Interviewer: The starting design is a nanobody against a DUF1878 domain-containing protein from Bacillaceae, or possibly one domain of it.

Target: MEDIIKRLEMLEYHQQLLIQMVDKNRHEFDWLIIKNRLTKEETAEFFELCEELNKKYQEQKADGFVFHVPLFQEFEKRLHSKLDCKEVIAACIKQGLYKELMIQLYKNLSN

Starting nanobody: QVQLQESGGGLVQAGGSLRLSCAASGTSDIIPIMGWYRQAPGKQREWVAGIAYPGYTKYADFVKGRFTISRDNAKNTVFLQMNSLKPEDTAVYYCNRLIGATGESNGPWGKGTQVTVSS

Backbone model:
Amino acid sequence: MEDIIKRLEMLEYHQQLLIQMVDKNRHEFDWLIIKNRLTKEETAEFFELCEELNKKYQEQKADGFVFHVPLFQEFEKRLHSKLDCKEVIAACIKQGLYKELMIQLYKNLSN
Amino acid sequence: QVQLQESGGGLVQAGGSLRLSCAASGTSDIIPIMGWYRQAPGKQREWVAGIAYPGYTKYADFVKGRFTISRDNAKNTVFLQMNSLKPEDTAVYYCNRLIGATGESNGPWGKGTQVTVSS
Repeated sequence: MEDIIKRLEMLEYHQQLLIQMVDKNRHEFDWLIIKNRLTKEETAEFFELCEELNKKYQEQKADGFVFHVPLFQEFEKRLHSKLDCKEVIAACIKQGLYKELMIQLYKNLSN
Repeated sequence: QVQLQESGGGLVQAGGSLRLSCAASGTSDIIPIMGWYRQAPGKQREWVAGIAYPGYTKYADFVKGRFTISRDNAKNTVFLQMNSLKPEDTAVYYCNRLIGATGESNGPWGKGTQVTVSS
């Protein structure tokens, strides 16, 4: 138990040092994972949500009309509480994660 | 459109190993979630393994530690390392994007890569 705690403290210290060394411009979403302490599983759940919504988006796009307000409402409702909706949309666009979908969701943020 | 290309299949003796690859083209975006599926003759397609960026993995129960899914994010490529192969692993293997925790795919399907395990 004490050895595990000491190892965790060392890893947290090393993480803090690595954060100071990182160029965040190419890793905006990764930075949200770190800052908000998402686990690998929670991150996977976020991407599962994005994939579901991206499928809906692609089907609507193929039909010639995208209902971006309902897509945004579902995203906002199902988004993990650790993540801020505006921050995560912007970070995904910058890092190239579901970029087309996130641009559609972004349309709902300007108000 | 994003296109997925499976490769690496072949004929191998029981107990042997193969490494499958799934290369994505038609996008410069990271593809955050990918899975491997298989279909044996006369059976329904079944999920084998999944991986989510940056490296979270899940496996079907029948894998029992024999297969390892991995990814190279820089190349948008996913791998399936298959060890201790059994004749019942004989199938066409496909990669696709996962939808939800159930391992459902986001079709359409590629041609796949044939894996044949002889006894």

How does it sit?

Designer: It lies across a largely helical surface. CDR1 reaches the target's G96–Y98 loop and nearby F47. In CDR2, binder Y53 hydrogen-bonds to target D30 and Q95, while binder Y56 rests on target K40, E41 and A44. CDR3 faces target E51, E52 and K55. Numbering is sequential along each chain, without an antibody scheme. Structures and outcomes alike are computed, with each effect coming from a comparison of predicted interfaces rather than a measurement.

Interviewer: Call the best design so far the parent. What does A101→V do in the binder's CDR3?

Designer: The modelled interface improves greatly. Alanine grazes target E48 and valine only grazes target A44, so local packing hardly explains it. Elsewhere, binder D29 gains a hydrogen bond to the backbone of target K99, and binder I99 leaves target K55. The branched side chain may shift how the nanobody settles. This candidate becomes the parent.

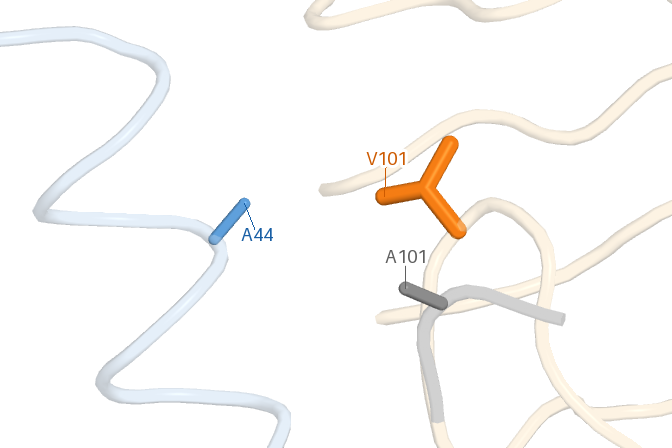
Binder A101→V near target A44, with the old binder laid onto the new pose, the old side chain gray, the new one orange and target residues blue. In every panel, a dashed line is a polar contact in that particular model; the text goes by what most predictions agree on, which may be fewer bonds.

Interviewer: And I33→L in CDR1 with L98→Q in CDR3?

Designer: A predicted gain, and both are carried forward. Leucine lies against target F47 as isoleucine does in the parent, and binder position 98 still only brushes target E51. Some contacts disappear, including a salt bridge from binder E104 to target K55. The contacts leave the gain unexplained, and neither substitution can take sole credit.

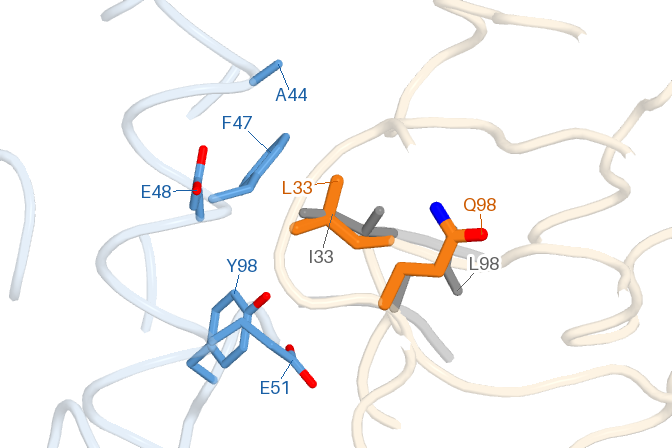
Binder I33→L and L98→Q with target A44, F47, E48, E51 and Y98.

Interviewer: What about D29→Q in CDR1?

Designer: The modelled interface deteriorates sharply. Glutamine keeps the contact with target G96 and the bond to the K99 backbone, but neighbouring binder I30 loses its backbone hydrogen bond to G96. A short, acidic side chain may fit better beside that loop and its lysine.

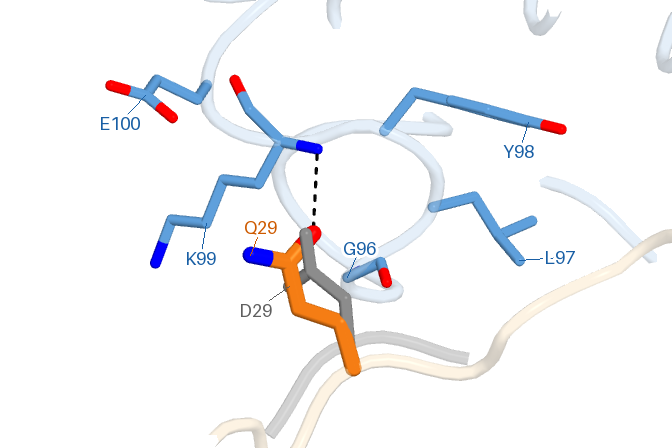
Binder D29→Q with target G96 through E100.

Interviewer: Suppose D29→S comes with Y56→D in CDR2.

Designer: That brings a large predicted loss. The candidate has no reliable placement on the target, so its contacts cannot be read. It gives up both the aspartate beside the target loop and the ring covering target K40, E41 and A44, and either could matter.

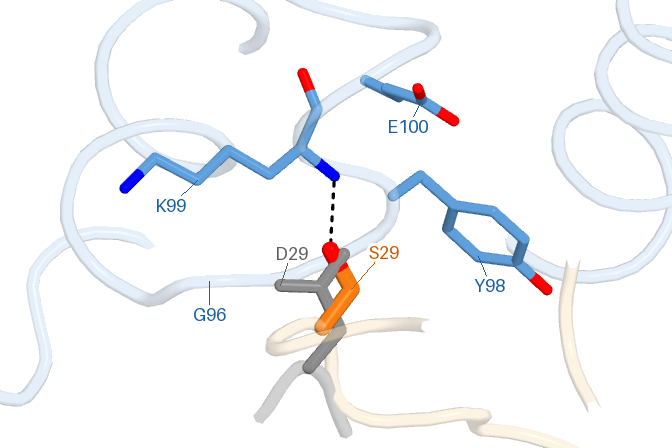
Binder D29→S with target G96, Y98, K99 and E100.

Interviewer: How does Y53→S fare in CDR2?

Designer: The predicted loss is severe, and again the binding mode is uncertain. The parent's tyrosine hydrogen-bonds to target D30 and Q95 while pressing against F47. Serine also has a hydroxyl, but presumably lacks the reach and bulk for those jobs.

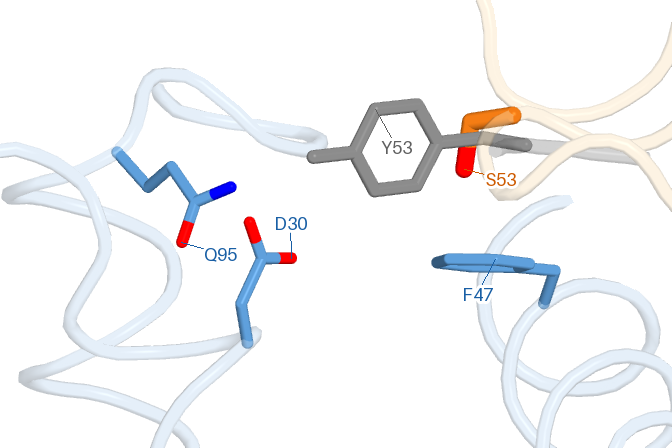
Binder Y53→S, laid onto the earlier design's pose, with target D30, F47 and Q95.

Interviewer: What happens with G100→R in CDR3?

Designer: The modelled interface improves. Glycine scarcely meets target E48, whereas arginine lies along E48 and E52 and forms a salt bridge with E52. A long, positive side chain plausibly complements this acidic patch. Binder L33, A52 and I99 also pick up contacts with target E48, A44 and E51, respectively. This is the new parent.

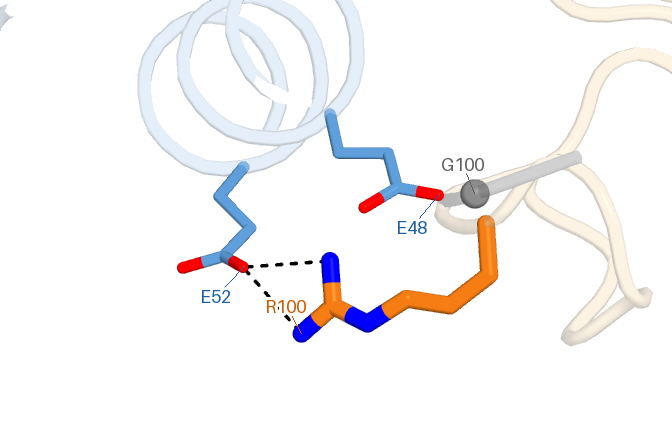
Binder G100→R with target E48 and E52.

Interviewer: And I30→Y in CDR1 with N106→R in CDR3?

Designer: Together they give a large predicted loss. Tyrosine preserves the backbone bond to target G96 and the packing on L97. Arginine replaces asparagine's hydrogen bond to target E51 with a salt bridge, but binder R97 loses its own bridge to E51, and binder R100 ends up near the like charge of target R78. The arginines may compete for one glutamate, though the tyrosine could also contribute.

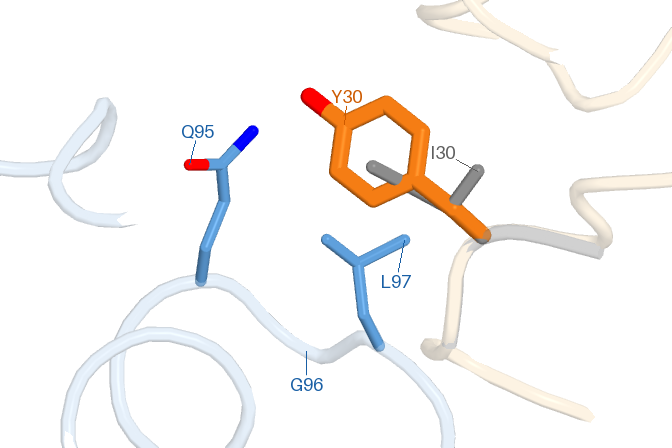
Binder I30→Y with target Q95, G96 and L97.

Interviewer: What of D29→Y paired with Y56→F?

Designer: The modelled interface deteriorates. Phenylalanine covers target K40, E41 and A44 just as tyrosine does. At binder position 29, the ring touches target G96 and K99 but lacks the hydrogen bond to the K99 backbone. That is a possible cause, although this pair cannot separate the substitutions.

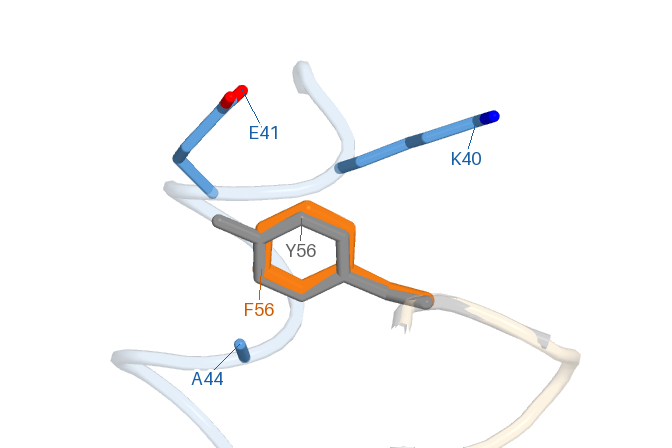
Binder Y56→F with target K40, E41 and A44.

Interviewer: How about A52→T in CDR2?

Designer: A steep predicted loss follows. Both side chains touch target A44, but with threonine, binder I99 leaves target E52 and binder R100 approaches target R78. Binder L33 and P54 gain contacts without rescuing it. I infer that the branched side chain nudges the nanobody out of a close fit.

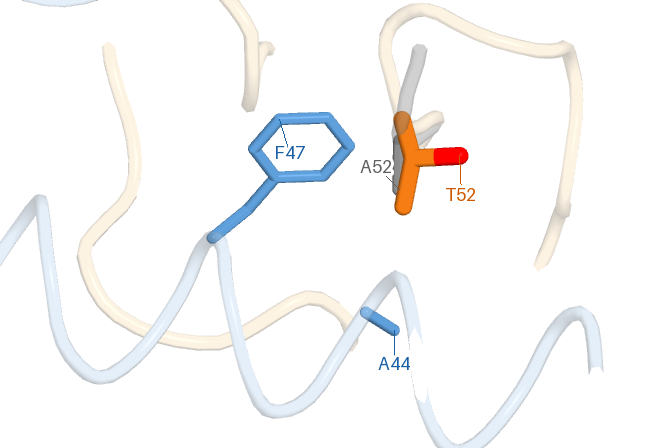
Binder A52→T with target A44 and F47.

Interviewer: Take P32→V in CDR1 with R100→Q.

Designer: The modelled interface deteriorates greatly. Valine keeps proline's contacts with target F47 and Y98, while glutamine retains target E48 but loses E52 and the salt bridge. Binder A52 and Y56 also lose some packing. The missing charge may matter, as may proline's restraint on the backbone.

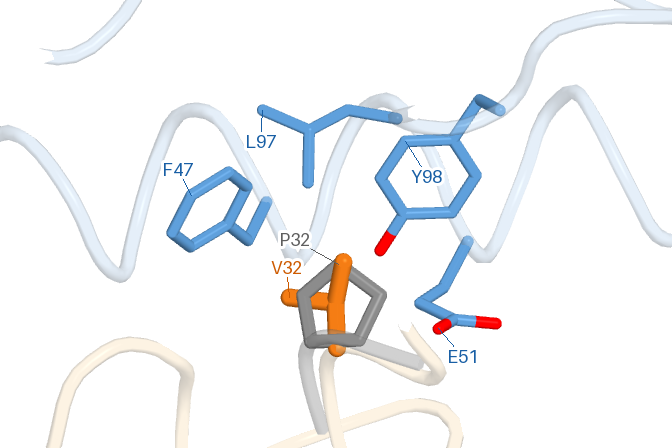
Binder P32→V with target F47, E51, L97 and Y98.

Interviewer: And P32→V with Y53→H?

Designer: Here too the predicted loss is large. Valine again meets target F47 and Y98. Histidine keeps the hydrogen bonds to target D30 and Q95 and touches F47, but no longer packs against D30. The two candidates sharing P32→V cast suspicion on it, yet neither isolates it.

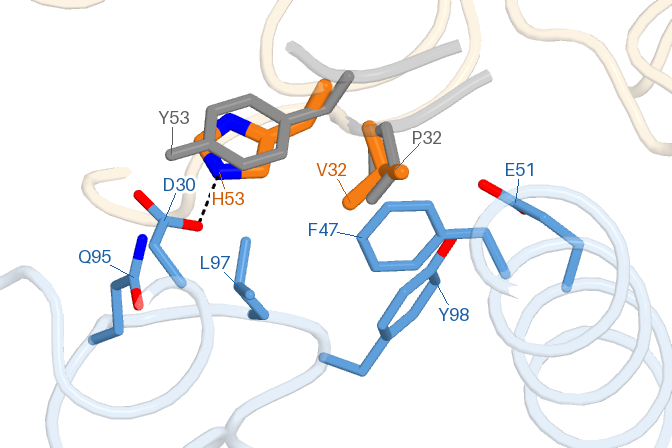
Binder Y53→H and P32→V with target D30, F47, E51, Q95, L97 and Y98.

Interviewer: What does R97→I do in CDR3?

Designer: It produces a predicted loss. Isoleucine touches target E51 but cannot replace arginine's salt bridge, and binder I99 comes away from target E51 and E52. That acidic surface seems to prefer a charged partner here.

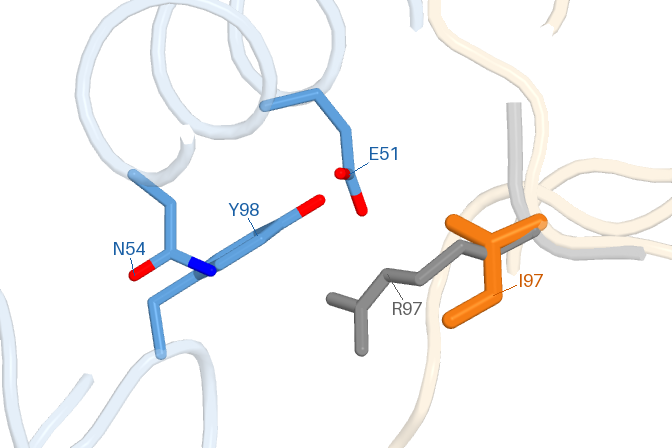
Binder R97→I with target E51, N54 and Y98.

Interviewer: And I99→L, in the same loop?

Designer: The modelled interface is essentially unchanged, so the parent stays. Isoleucine contacts target E51 and E52, and leucine only E51. A similarly sized hydrophobic side chain apparently serves about as well.

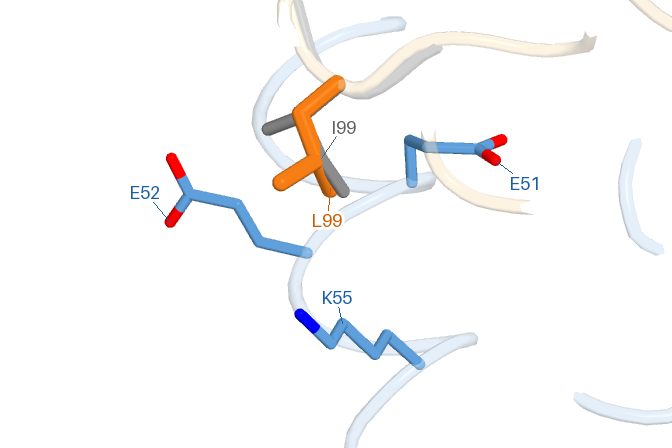
Binder I99→L with target E51, E52 and K55.

Interviewer: What comes of R100→N?

Designer: The modelled interface deteriorates. Asparagine still meets target E48, but the packing and salt bridge with E52 are gone. Binder I99 also loses target E51 and E52, and binder N106 loses K55. As with glycine and glutamine, the side chain is shorter and neutral, suggesting that arginine's reach and charge help seat CDR3.

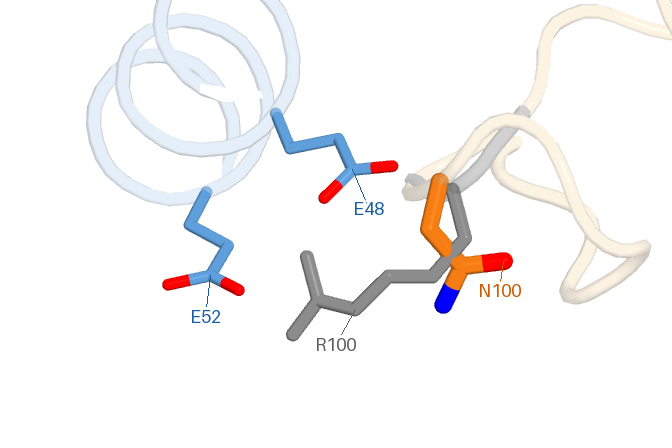
Binder R100→N with target E48 and E52.

Interviewer: How does Y53→V compare with the parent?

Designer: It is a predicted loss. Valine rests against target K40, T43 and F47 but cannot make tyrosine's hydrogen bonds to D30 and Q95. Its hydrophobic packing may explain why it costs less than serine.

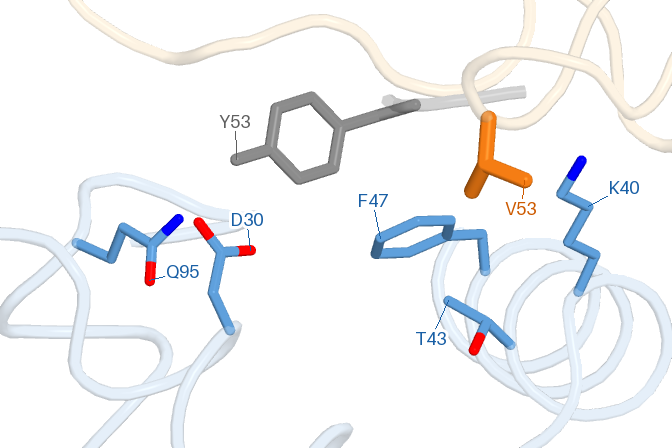
Binder Y53→V with target D30, K40, T43, F47 and Q95.

Interviewer: What about Y56→E?

Designer: The modelled interface deteriorates heavily. Glutamate forms a salt bridge with target K40 but abandons E41 and A44, and binder A52, I99 and R100 lose packing too. The ring's broad cover seems worth more than one charge pair, and target E41 may repel another acid. That also fits the candidate carrying Y56→D.

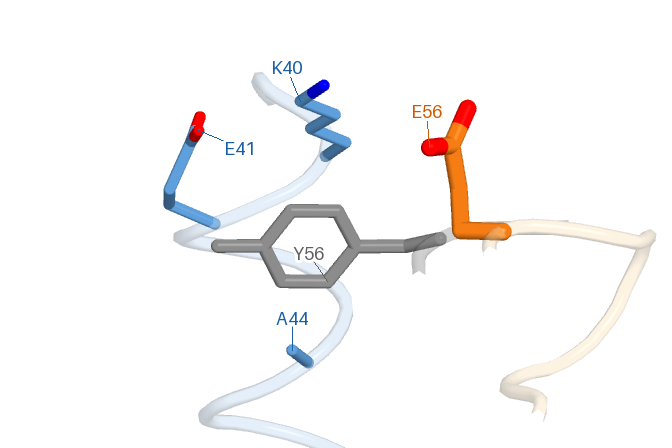
Binder Y56→E with target K40, E41 and A44.

Interviewer: And D29→Y alone?

Designer: That gives a predicted loss. Tyrosine still touches target G96, but the bond to the K99 backbone disappears, as does binder I30's backbone bond to G96. This substitution could therefore account for the loss when paired with Y56→F, whose own effect remains unknown.

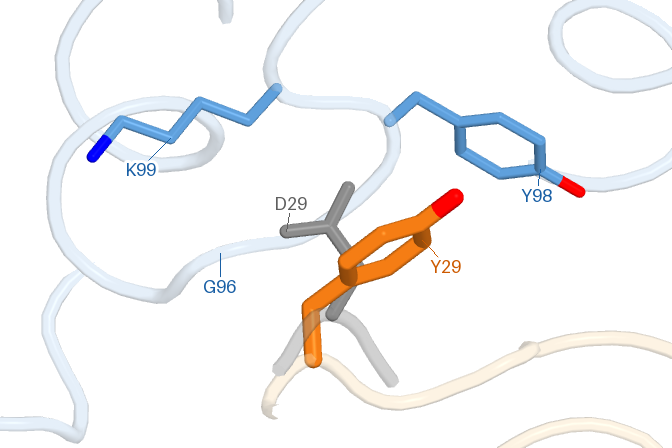
Binder D29→Y with target G96, Y98 and K99.

Interviewer: What happens with Y53→W and I99→S?

Designer: The modelled interface deteriorates. Tryptophan keeps the bond to target D30 and the contact with F47, but loses Q95. Serine only skims target E48 and E51, where isoleucine packs against E51 and E52, and binder R100 loses its salt bridge to E52. Either substitution could be responsible.

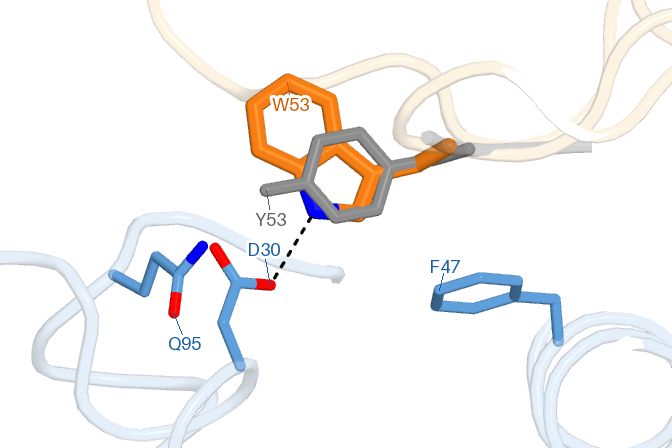
Binder Y53→W with target D30, F47 and Q95.

Interviewer: Which design comes out best overall?

Designer: The one carrying I33→L, L98→Q, G100→R and A101→V. It shows a large predicted gain over the start, with a confidently modelled interface in which binder V101 also makes a backbone hydrogen bond with target E48.

Final nanobody: QVQLQESGGGLVQAGGSLRLSCAASGTSDIIPLMGWYRQAPGKQREWVAGIAYPGYTKYADFVKGRFTISRDNAKNTVFLQMNSLKPEDTAVYYCNRQIRVTGESNGPWGKGTQVTVSS

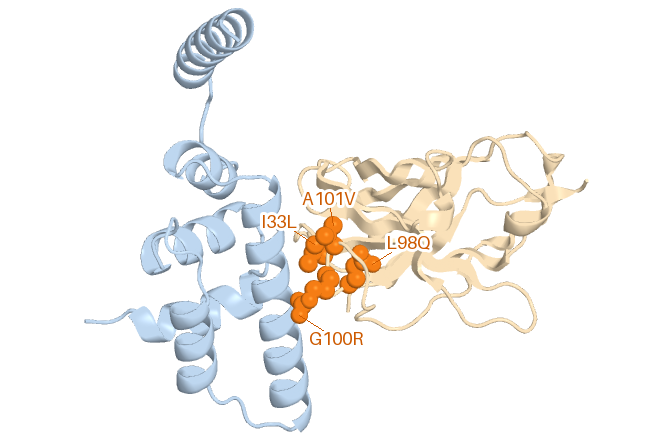
The whole final complex, with the target pale blue, the binder pale orange and side chains that differ from the start as orange spheres.

Interviewer: So what does this target want from a binder?

Designer: The predictions favor a short, acidic D29 in CDR1 beside the target's G96–K99 loop, with binder I30 bonded to that loop's backbone and binder P32 and L33 against target F47. In CDR2, they favor a small A52, a Y53 that both packs and hydrogen-bonds to target D30 and Q95, and an aromatic ring at 56 over target K40, E41 and A44. In CDR3, they favor arginines at 97 and 100 for target E51 and E52, isoleucine or leucine between them at 99, and valine at 101.

They disfavor longer neutral residues at binder position 29, threonine at 52, small side chains at 53, an acid at 56 and the removal of either arginine. P32→V, I30→Y and N106→R are suspect only from paired substitutions. In these models, a new salt bridge is no assurance of a gain when existing contacts are given up for it.